# Tuning a minibinder, step by step

The target is a WD_REPEATS_REGION domain-containing protein from Rhabditida, possibly just one domain of it.

Target sequence: INCINVLRKQVIVGTFLGQMLFYSTVTGQLMVEVNAHVRQINAIAVAPESAYVMSASEDSVVRIWKLHTRKPDVYRVEWRHSEVLENMPLMGAQFTNGRGSAFVVAAYDYAKLFFYRIVKKPVSSTRD

Starting minibinder: GPYPEVERVPIPINNPRDLARLVELIRESNLEARAEAARLAAAGLSEEEYDAGDLWPPPDALYQ

Co-folded model of the target and the binder:
């Protein structure tokens, strides 16, 4: 166990091997194991209003996942987005609001934080 | 497009003014998100219809 968080009655564990492990707080059972990264996960953040999970890793990648828990038979963790911070092992990550529309990432030995936000996008047919 | 465009803003942390700038960017972003949510609620859109506003959509779910 390298890092831990909680979302929607799940304990989410990030491992030294780059896995996310999701345990039910209700039953204590391991619900899903996600091979999220190729190096250790240093931070797990959550956006509780939208059920997003963010993982940040020594492999210089931050990923956003959606947690689906409403139906036990279709319990799943679904990849949604990745950002790569080339040659920057990541040490921290946090969503800046509960919906998960923006986030901050921190890397080792950098005197900078990296703020990410969604820019409103035109649909392809309405771009002017 | 079907995938969000994401802006990355590097913020130096060795200057208090740059950290204050980060706080302001976060505040602006949160106000924009709140206004979007209010607009959709006023239009009466359900969570399923609100999927057109899904922040991080699945890669193959959007054709718009």
């Amino acid at each position: 166990i390298n890092c831990i968080n909680v979302l929607r009655k799940q304990v989410i564990v990030g491992t030294f091997l780059g896995q996310m492990l999701f345990y039910s707080t209700v039953t204590g059972q391991l619900m899903v194991e996600v091979n999220a990264h190729v190096r250790q996960i240093n931070a797990i953040a959550v956006a509780p209003e939208s059920a997003y999970v963010m993982s940040a890793s020594e492999d210089s990648v931050v990923r956003i996942w959606k947690l689906h828990t409403r139906k036990p038979d279709v319990y799943r963790v679904e990849w949604r987005h990745s950002e790569v911070l080339e040659n920057m092992p990541l040490m921290g990550a946090q969503f800046t609001n509960g919906r998960g529309s923006a986030f901050v990432v921190a890397a080792y030995d950098y005197a900078k934080l990296f703020f990410y936000r969604i820019v409103k996008k035109p649909v392809s047919s309405t771009r002017d | 497009g079907p995938y969000p465009e994401v802006e990355r803003v590097p913020i130096p942390i060795n200057n208090p003014r740059d950290l204050a700038r980060l706080v302001e960017l976060i505040r602006e972003s949160n106000l924009e998100a709140r206004a979007e949510a209010a607009r959709l609620a006023a239009a009466g859109l359900s969570e399923e219809e609100y999927d057109a506003g899904d922040l991080w959509p699945p890669p193959d779910a959007l054709y718009q």

All structures, and all calls on whether a change helps, hurts or preserves binding, are computed rather than measured.

## Step 1

Would the binder bind better or worse after I11T/L25F/L55I?

Prediction: Worse, apparently. In the starting design, our first template, Ile11 makes a backbone hydrogen bond with target Leu113, helix residue Leu25 rests on target Phe115, and loop residue Leu55 nestles against target Tyr52 and Ile118. The variant yields no reliable structure to show which change hurts, and is dropped.

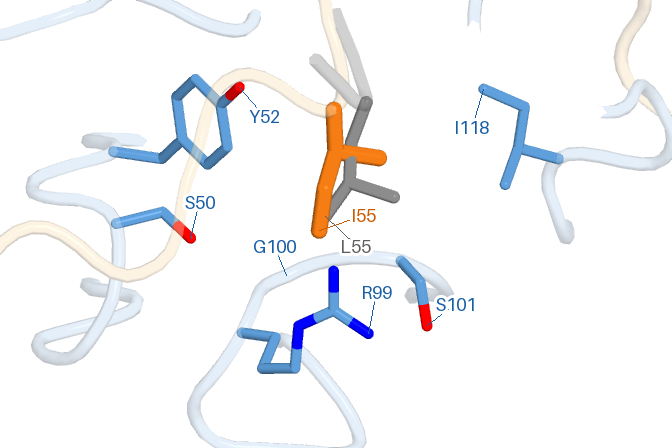
L55I near target Tyr52, Arg99 and Ile118, with the old side chain gray, the new one orange and target residues blue. Here and below, any dashes link polar atoms that lie close in one sampled model; the text goes by what most predictions agree on, which may be fewer bonds.

## Step 2

P4V/W56L would impair recognition of the target. True?

Prediction: Not true; recognition stays steady. The binder's Val4 only grazes target Ile118, where proline packed. Leu56 loses tryptophan's contacts with target Phe103 and Gly100 but still fits against Tyr52, Ile64 and Ile118, so a smaller hydrophobic residue seems adequate here. The template stays.

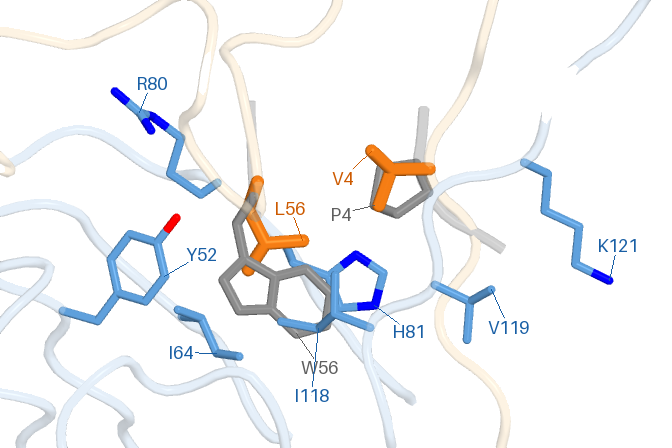
P4V/W56L with target Tyr52, Ile64, His81 and Ile118.

## Step 3

Does I11V/L55F improve binding?

Prediction: No, it's roughly neutral. The binder's Val11 preserves the hydrogen bond to target Leu113, which needs only backbone atoms. Its Phe55 holds target Ser101 and Ile118 but gives up Tyr52 and Arg99. Neither change is kept.

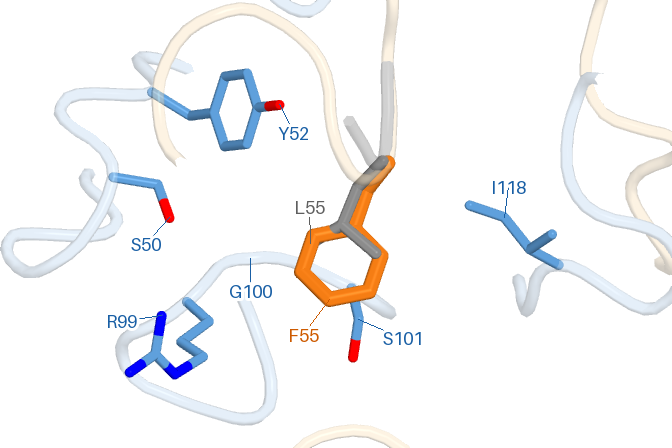
L55F beside target Tyr52, Arg99, Ser101 and Ile118.

## Step 4

L25A/I26F/D54S: keep or toss, binding-wise?

Prediction: Toss; binding worsens. The template's Leu25 and Ile26 cover target Phe115, while its Asp54 forms a salt bridge with target Arg80. Alanine offers less hydrophobic surface and serine has no charge, but without a trustworthy structure these are only possible causes.

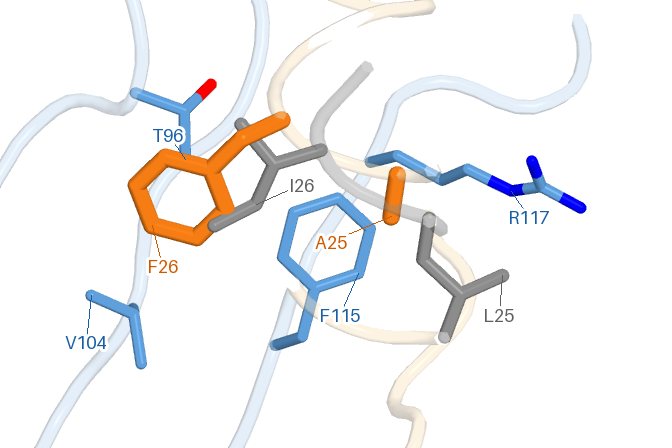
L25A/I26F near target Thr96, Val104 and Phe115.

## Step 5

Might P10V/E48D make this a weaker binder?

Prediction: Not weaker; stronger, in fact. Valine suits a strand better than proline, and the binder's Val10 adds target Lys112 to the existing Phe114 contact. Its loop residue 48, previously without a steady partner, now forms salt bridges with target Arg8 and Arg70. Either change could be helping, and both enter the template.

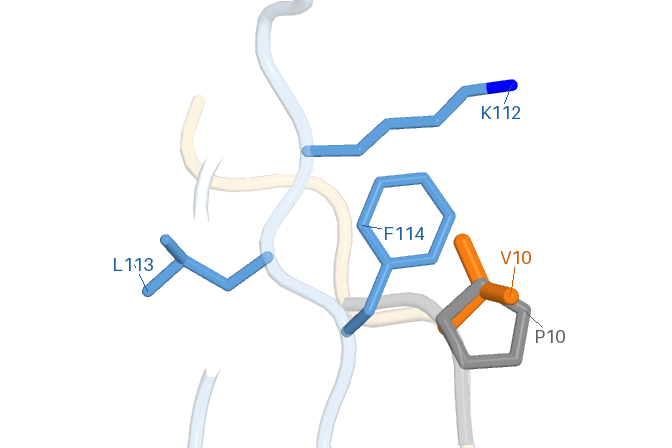
P10V with target Lys112, Leu113 and Phe114.

## Step 6

Quick question: does N14M/D48N make the binder bind better?

Prediction: No, it binds worse. The binder's Met14 packs against target Ala111, which asparagine only brushed. Neutral Asn48, however, loses the salt bridges to target Arg8 and Arg70, plausibly the greater effect. The template stands.

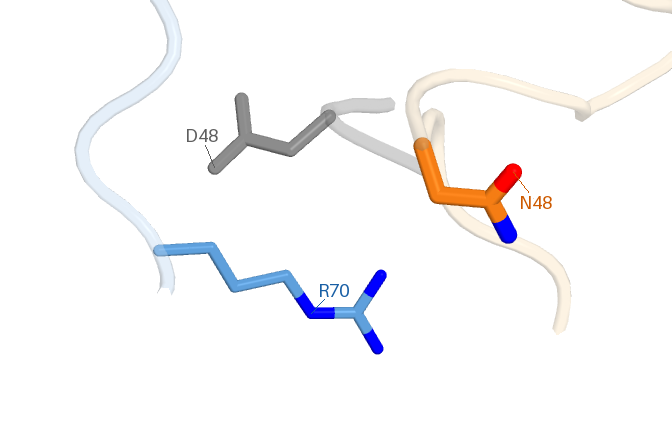
D48N near target Arg70, with the old binder laid onto the new pose.

## Step 7

Better or worse binding after I26F/P58W?

Prediction: Neither, it should be similar. The binder's Phe26 retains target Thr96 and reaches Val104, while its residue 58 trades target Arg80 for Glu78. Nearby, binder Leu22 leaves target Phe115. The larger rings seem to exchange contacts without net benefit, and are not kept.

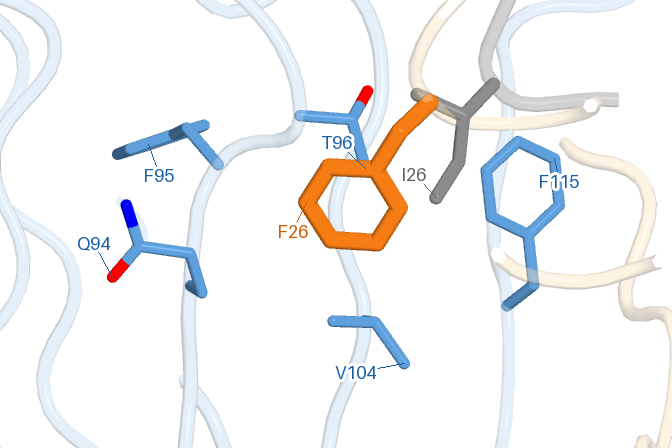
I26F among target Thr96, Val104 and Phe115.

## Step 8

G1L/E5Q/E7L would impair recognition. True?

Prediction: True, recognition would be impaired. The binder's Glu5 and Glu7 formed salt bridges with target Lys120 and Arg117, which neutral replacements cannot do. Its Leu1 also loses glycine's backbone bond to target Val123. This basic stretch of the target may prefer acidic partners, though no change is isolated. All are dropped.

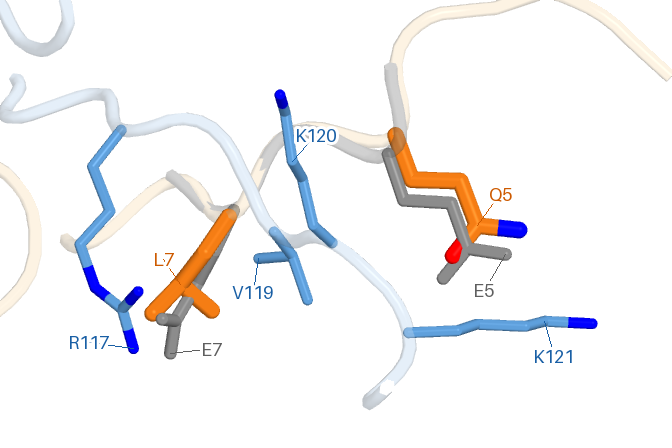
E5Q/E7L alongside target Arg117, Val119 and Lys120.

## Step 9

Does G1A/E49Q/D51G improve binding?

Prediction: No, it's about even. The binder's Ala1 only skims target Val123, losing the backbone bond. Its loop residues Glu49 and Asp51 had little or no target contact, so removing their charges probably costs little. The template is unchanged.

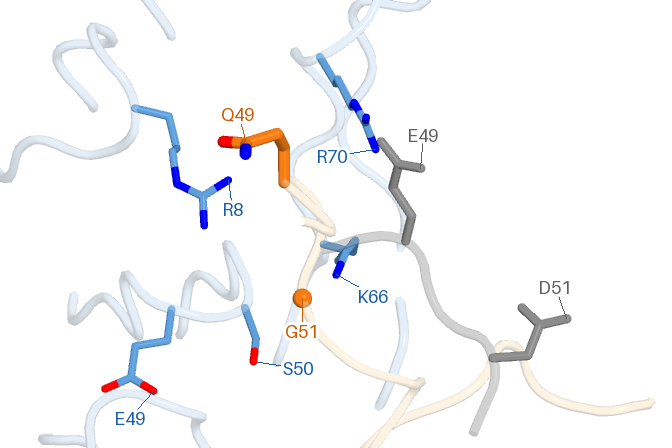
E49Q/D51G near target Arg8, Lys66 and Arg70, with the old binder overlaid on the new pose.

## Step 10

P4L/P12D: keep or toss?

Prediction: Keep; binding improves. The binder's Leu4 stays on target Ile118 but leaves Pro122, and its Asp12, like the earlier proline, hardly meets target Ala111 and Lys112. The contacts don't explain the gain. Both changes join the template.

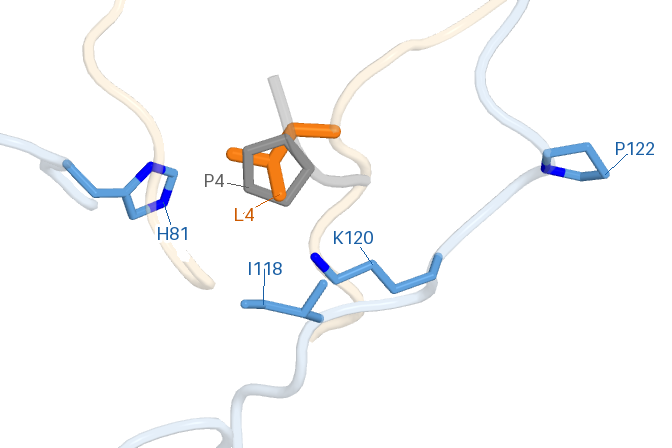
P4L with target His81, Ile118 and Pro122.

## Step 11

Could Y3S/S29T weaken the binder?

Prediction: No, it strengthens it. In the binder's helix, Ser29 only brushed its target neighbors, whereas Thr29 packs against target Ala102 and Arg117. The extra methyl group may fill a small gap. Binder residue 3 makes little contact either way, though it could contribute. Both changes carry forward.

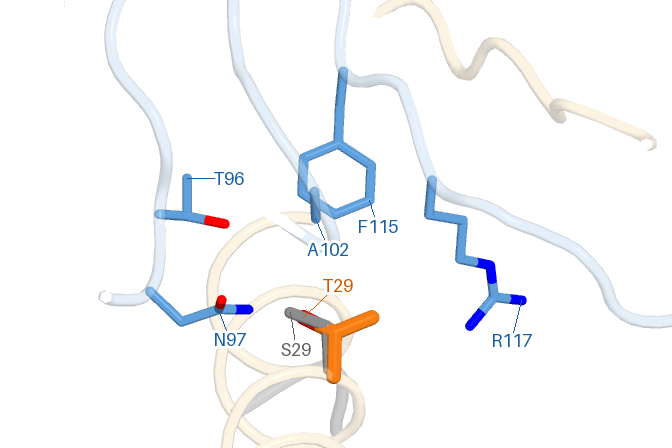
S29T among target Thr96, Ala102, Phe115 and Arg117.

## Step 12

Quick one: does V9M/W56L help binding?

Prediction: No, it binds worse. The binder's Met9 keeps valine's backbone bond and packing with target Phe115. But the pose shifts: binder Leu56 has no steady contact, and binder Leu4 moves onto target Tyr52, where tryptophan sat. Leucine at 56 was tolerated in step 2, so the cost may depend on context or on Met9. The template stays.

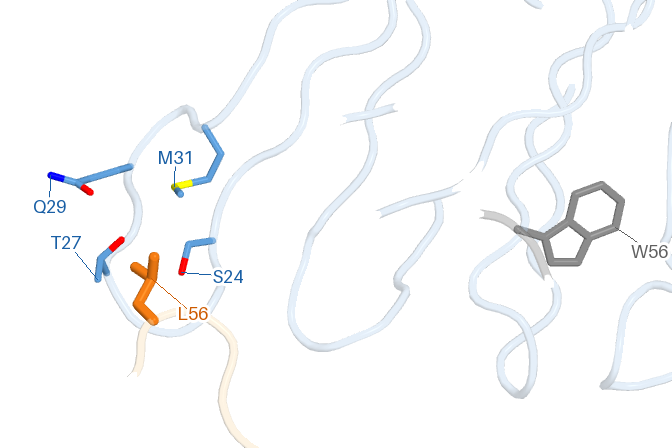
W56L near target Ser24, Thr27, Gln29 and Met31, with the old binder laid onto the new pose.

## Step 13

Would binding be better or worse with D54E/L55F?

Prediction: Neither, it should be much the same. The pose shifts, and both binder residues disengage, giving up target Tyr52 and Arg80. The binder's N-terminal residues 2 to 4 settle onto target Arg80, Trp79 and Tyr52 instead, perhaps compensating. Neither change is adopted.

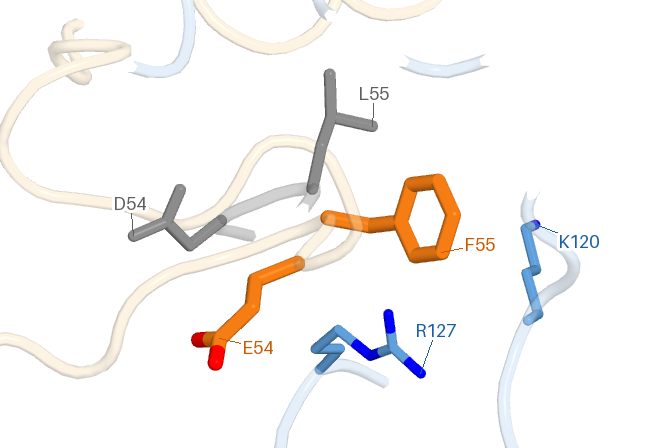
D54E/L55F near target Lys120 and Arg127, with the old binder overlaid on the new pose.

## Step 14

L4Q/T29W would impair recognition. True?

Prediction: True, and severely. The binder's Gln4 still touches target Ile118, though with a polar side chain. Its Trp29 abandons target Ala102 and Arg117 for Gln94, Thr96 and Val104, and the neighboring helix residues Ile26 and Ala33 lose contacts. The ring may be too bulky for threonine's niche, although Gln4 could share the blame. Both are discarded.

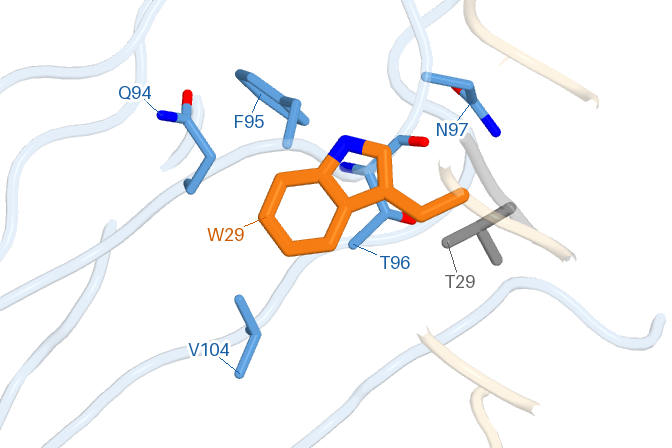
T29W near target Gln94, Thr96 and Val104, with the old binder laid onto the new pose.

## Step 15

Does T29S/D54E improve binding?

Prediction: No, it makes binding worse. The binder's Ser29 makes a backbone hydrogen bond to target Ser101 but loses the packing against Ala102 and Arg117. Its Glu54 disengages as the pose shifts. Since D54E was part of a neutral pair in step 13, the missing methyl is the likelier cause. The template stands.

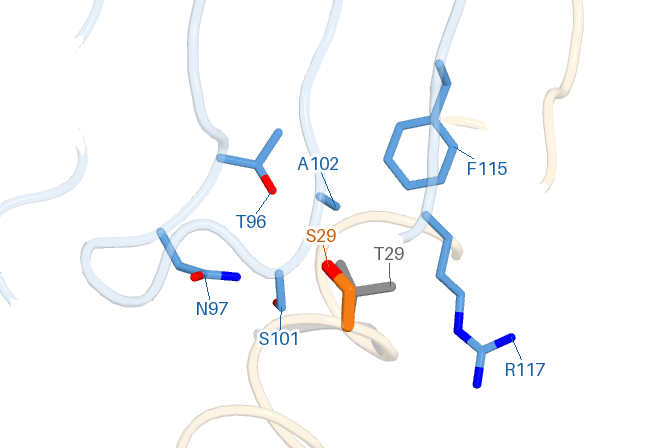
T29S with target Ser101, Ala102 and Arg117.

## Step 16

L25W/P59V: keep or toss, binding-wise?

Prediction: Toss; binding worsens. The binder's Trp25 and Val59 still meet target Phe115 and Trp79, respectively, but its Val9 stops packing against Phe115. The big ring may disturb how strand and helix share that residue. Every variant replacing Leu25 has fared worse, though always with other changes aboard.

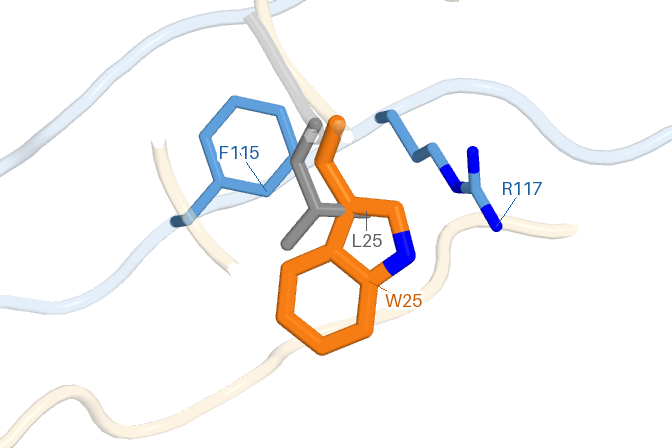
L25W beside target Phe115 and Arg117.

## Step 17

Might V6R/R8D make this a weaker binder?

Prediction: Yes, much weaker. On the binder's strand, Arg6 gains a salt bridge with target Glu83 but loses valine's packing on Tyr116. Binder Asp8 keeps target Tyr116 but no longer covers Phe114, as the long arginine did. These aromatic rings appear to need nonpolar cover more than nearby charges. The pair is dropped.

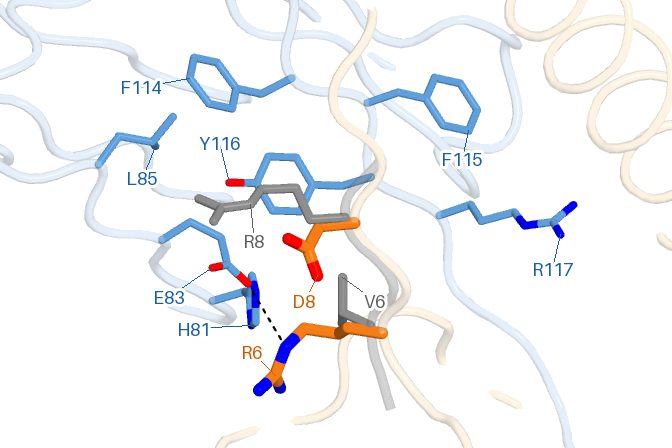
V6R/R8D with target Glu83, Phe114 and Tyr116.

## Step 18

Quick question: does P2R/E47P/E49Q make the binder bind better?

Prediction: Yes, binding goes up. The pose shifts. Binder residue 2, previously unengaged, makes a backbone hydrogen bond to target Arg80 despite their like charges. Binder Pro47 gives up glutamate's contacts with target Ser50 and Arg99, and binder Gln49 loosens from target Arg70.

Several salt bridges disappear, while the binder's Leu4 tucks against target Tyr52 and Ile64. That packing may help, but Leu4 also reached Tyr52 in steps 12, 13 and 15 without a gain. All three changes enter the template.

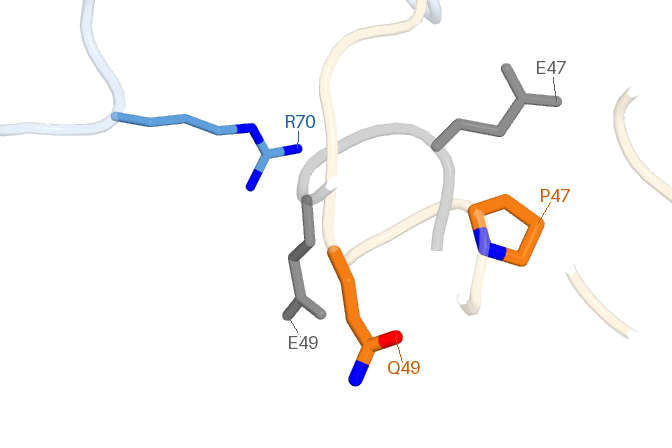
E47P/E49Q near target Arg70, with the old binder overlaid on the new pose.

## Step 19

Better or worse binding after E36D/G53D?

Prediction: Worse, apparently. The binder's shorter Asp36 keeps the salt bridge to target Lys120 but loses Arg99, as do binder Ala37 and Tyr50. Its Asp53 gains a salt bridge with target Arg80 but forfeits glycine's backbone bonds to Ser50 and Arg80. Glutamate's reach and glycine's flexibility may both matter, and the template keeps them.

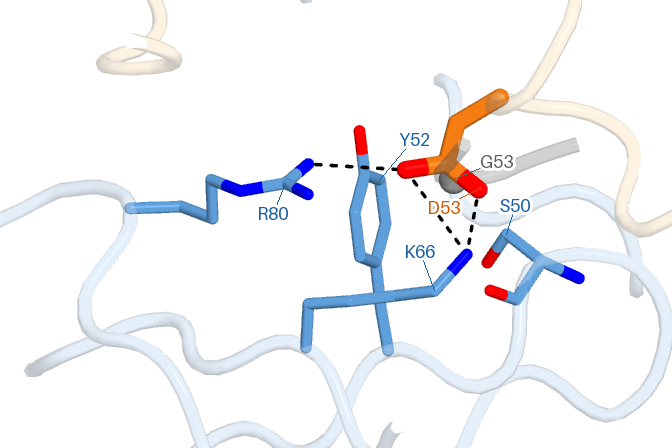
G53D among target Ser50, Tyr52, Lys66 and Arg80.

## What this target wants

The best design comes from step 18 and carries P2R/Y3S/P4L/P10V/P12D/S29T/E47P/E48D/E49Q. It is predicted to bind far better than the start, with a confidently modelled interface.

Final sequence: GRSLEVERVVIDINNPRDLARLVELIRETNLEARAEAARLAAAGLSPDQYDAGDLWPPPDALYQ

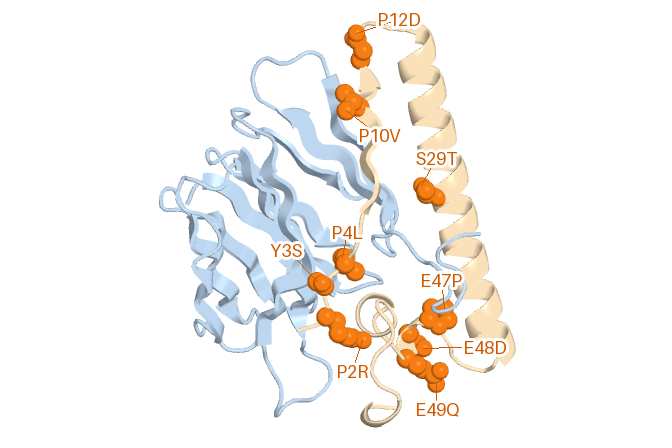
The whole final complex, with the target pale blue, the binder pale orange and side chains that differ from the start as orange spheres.

The predictions favor a binder whose residues 5 to 13 pair, backbone to backbone, with target residues 111 to 119. Along that strand, the binder's Val6, Val9, Val10 and long-chained Arg8 cover target Phe114, Phe115 and Tyr116. Just before it, hydrophobic Leu4 occupies the patch around target Tyr52, Ile64 and Ile118.

In the binder's helix, they favor medium-sized aliphatic residues at 22, 25 and 26 around target Phe115, although phenylalanine seems tolerated at 26. Position 29 does best with a small, branched threonine against target Ala102.

Around the edges, acidic binder residues suit the target's basic ones: Glu32 meets Arg117, Glu36 meets Arg99 and Lys120, and Asp51 and Asp54 meet Lys66. A flexible glycine at binder position 53 lets the backbone bond to the target, though this loop's contacts vary with the pose.

The predictions argue against tryptophan at binder positions 25 and 29, trading packing for charge pairs at 6 and 8, and neutralizing Glu5 and Glu7 or shortening Glu36. Because every step combines changes, each of these preferences remains an inference.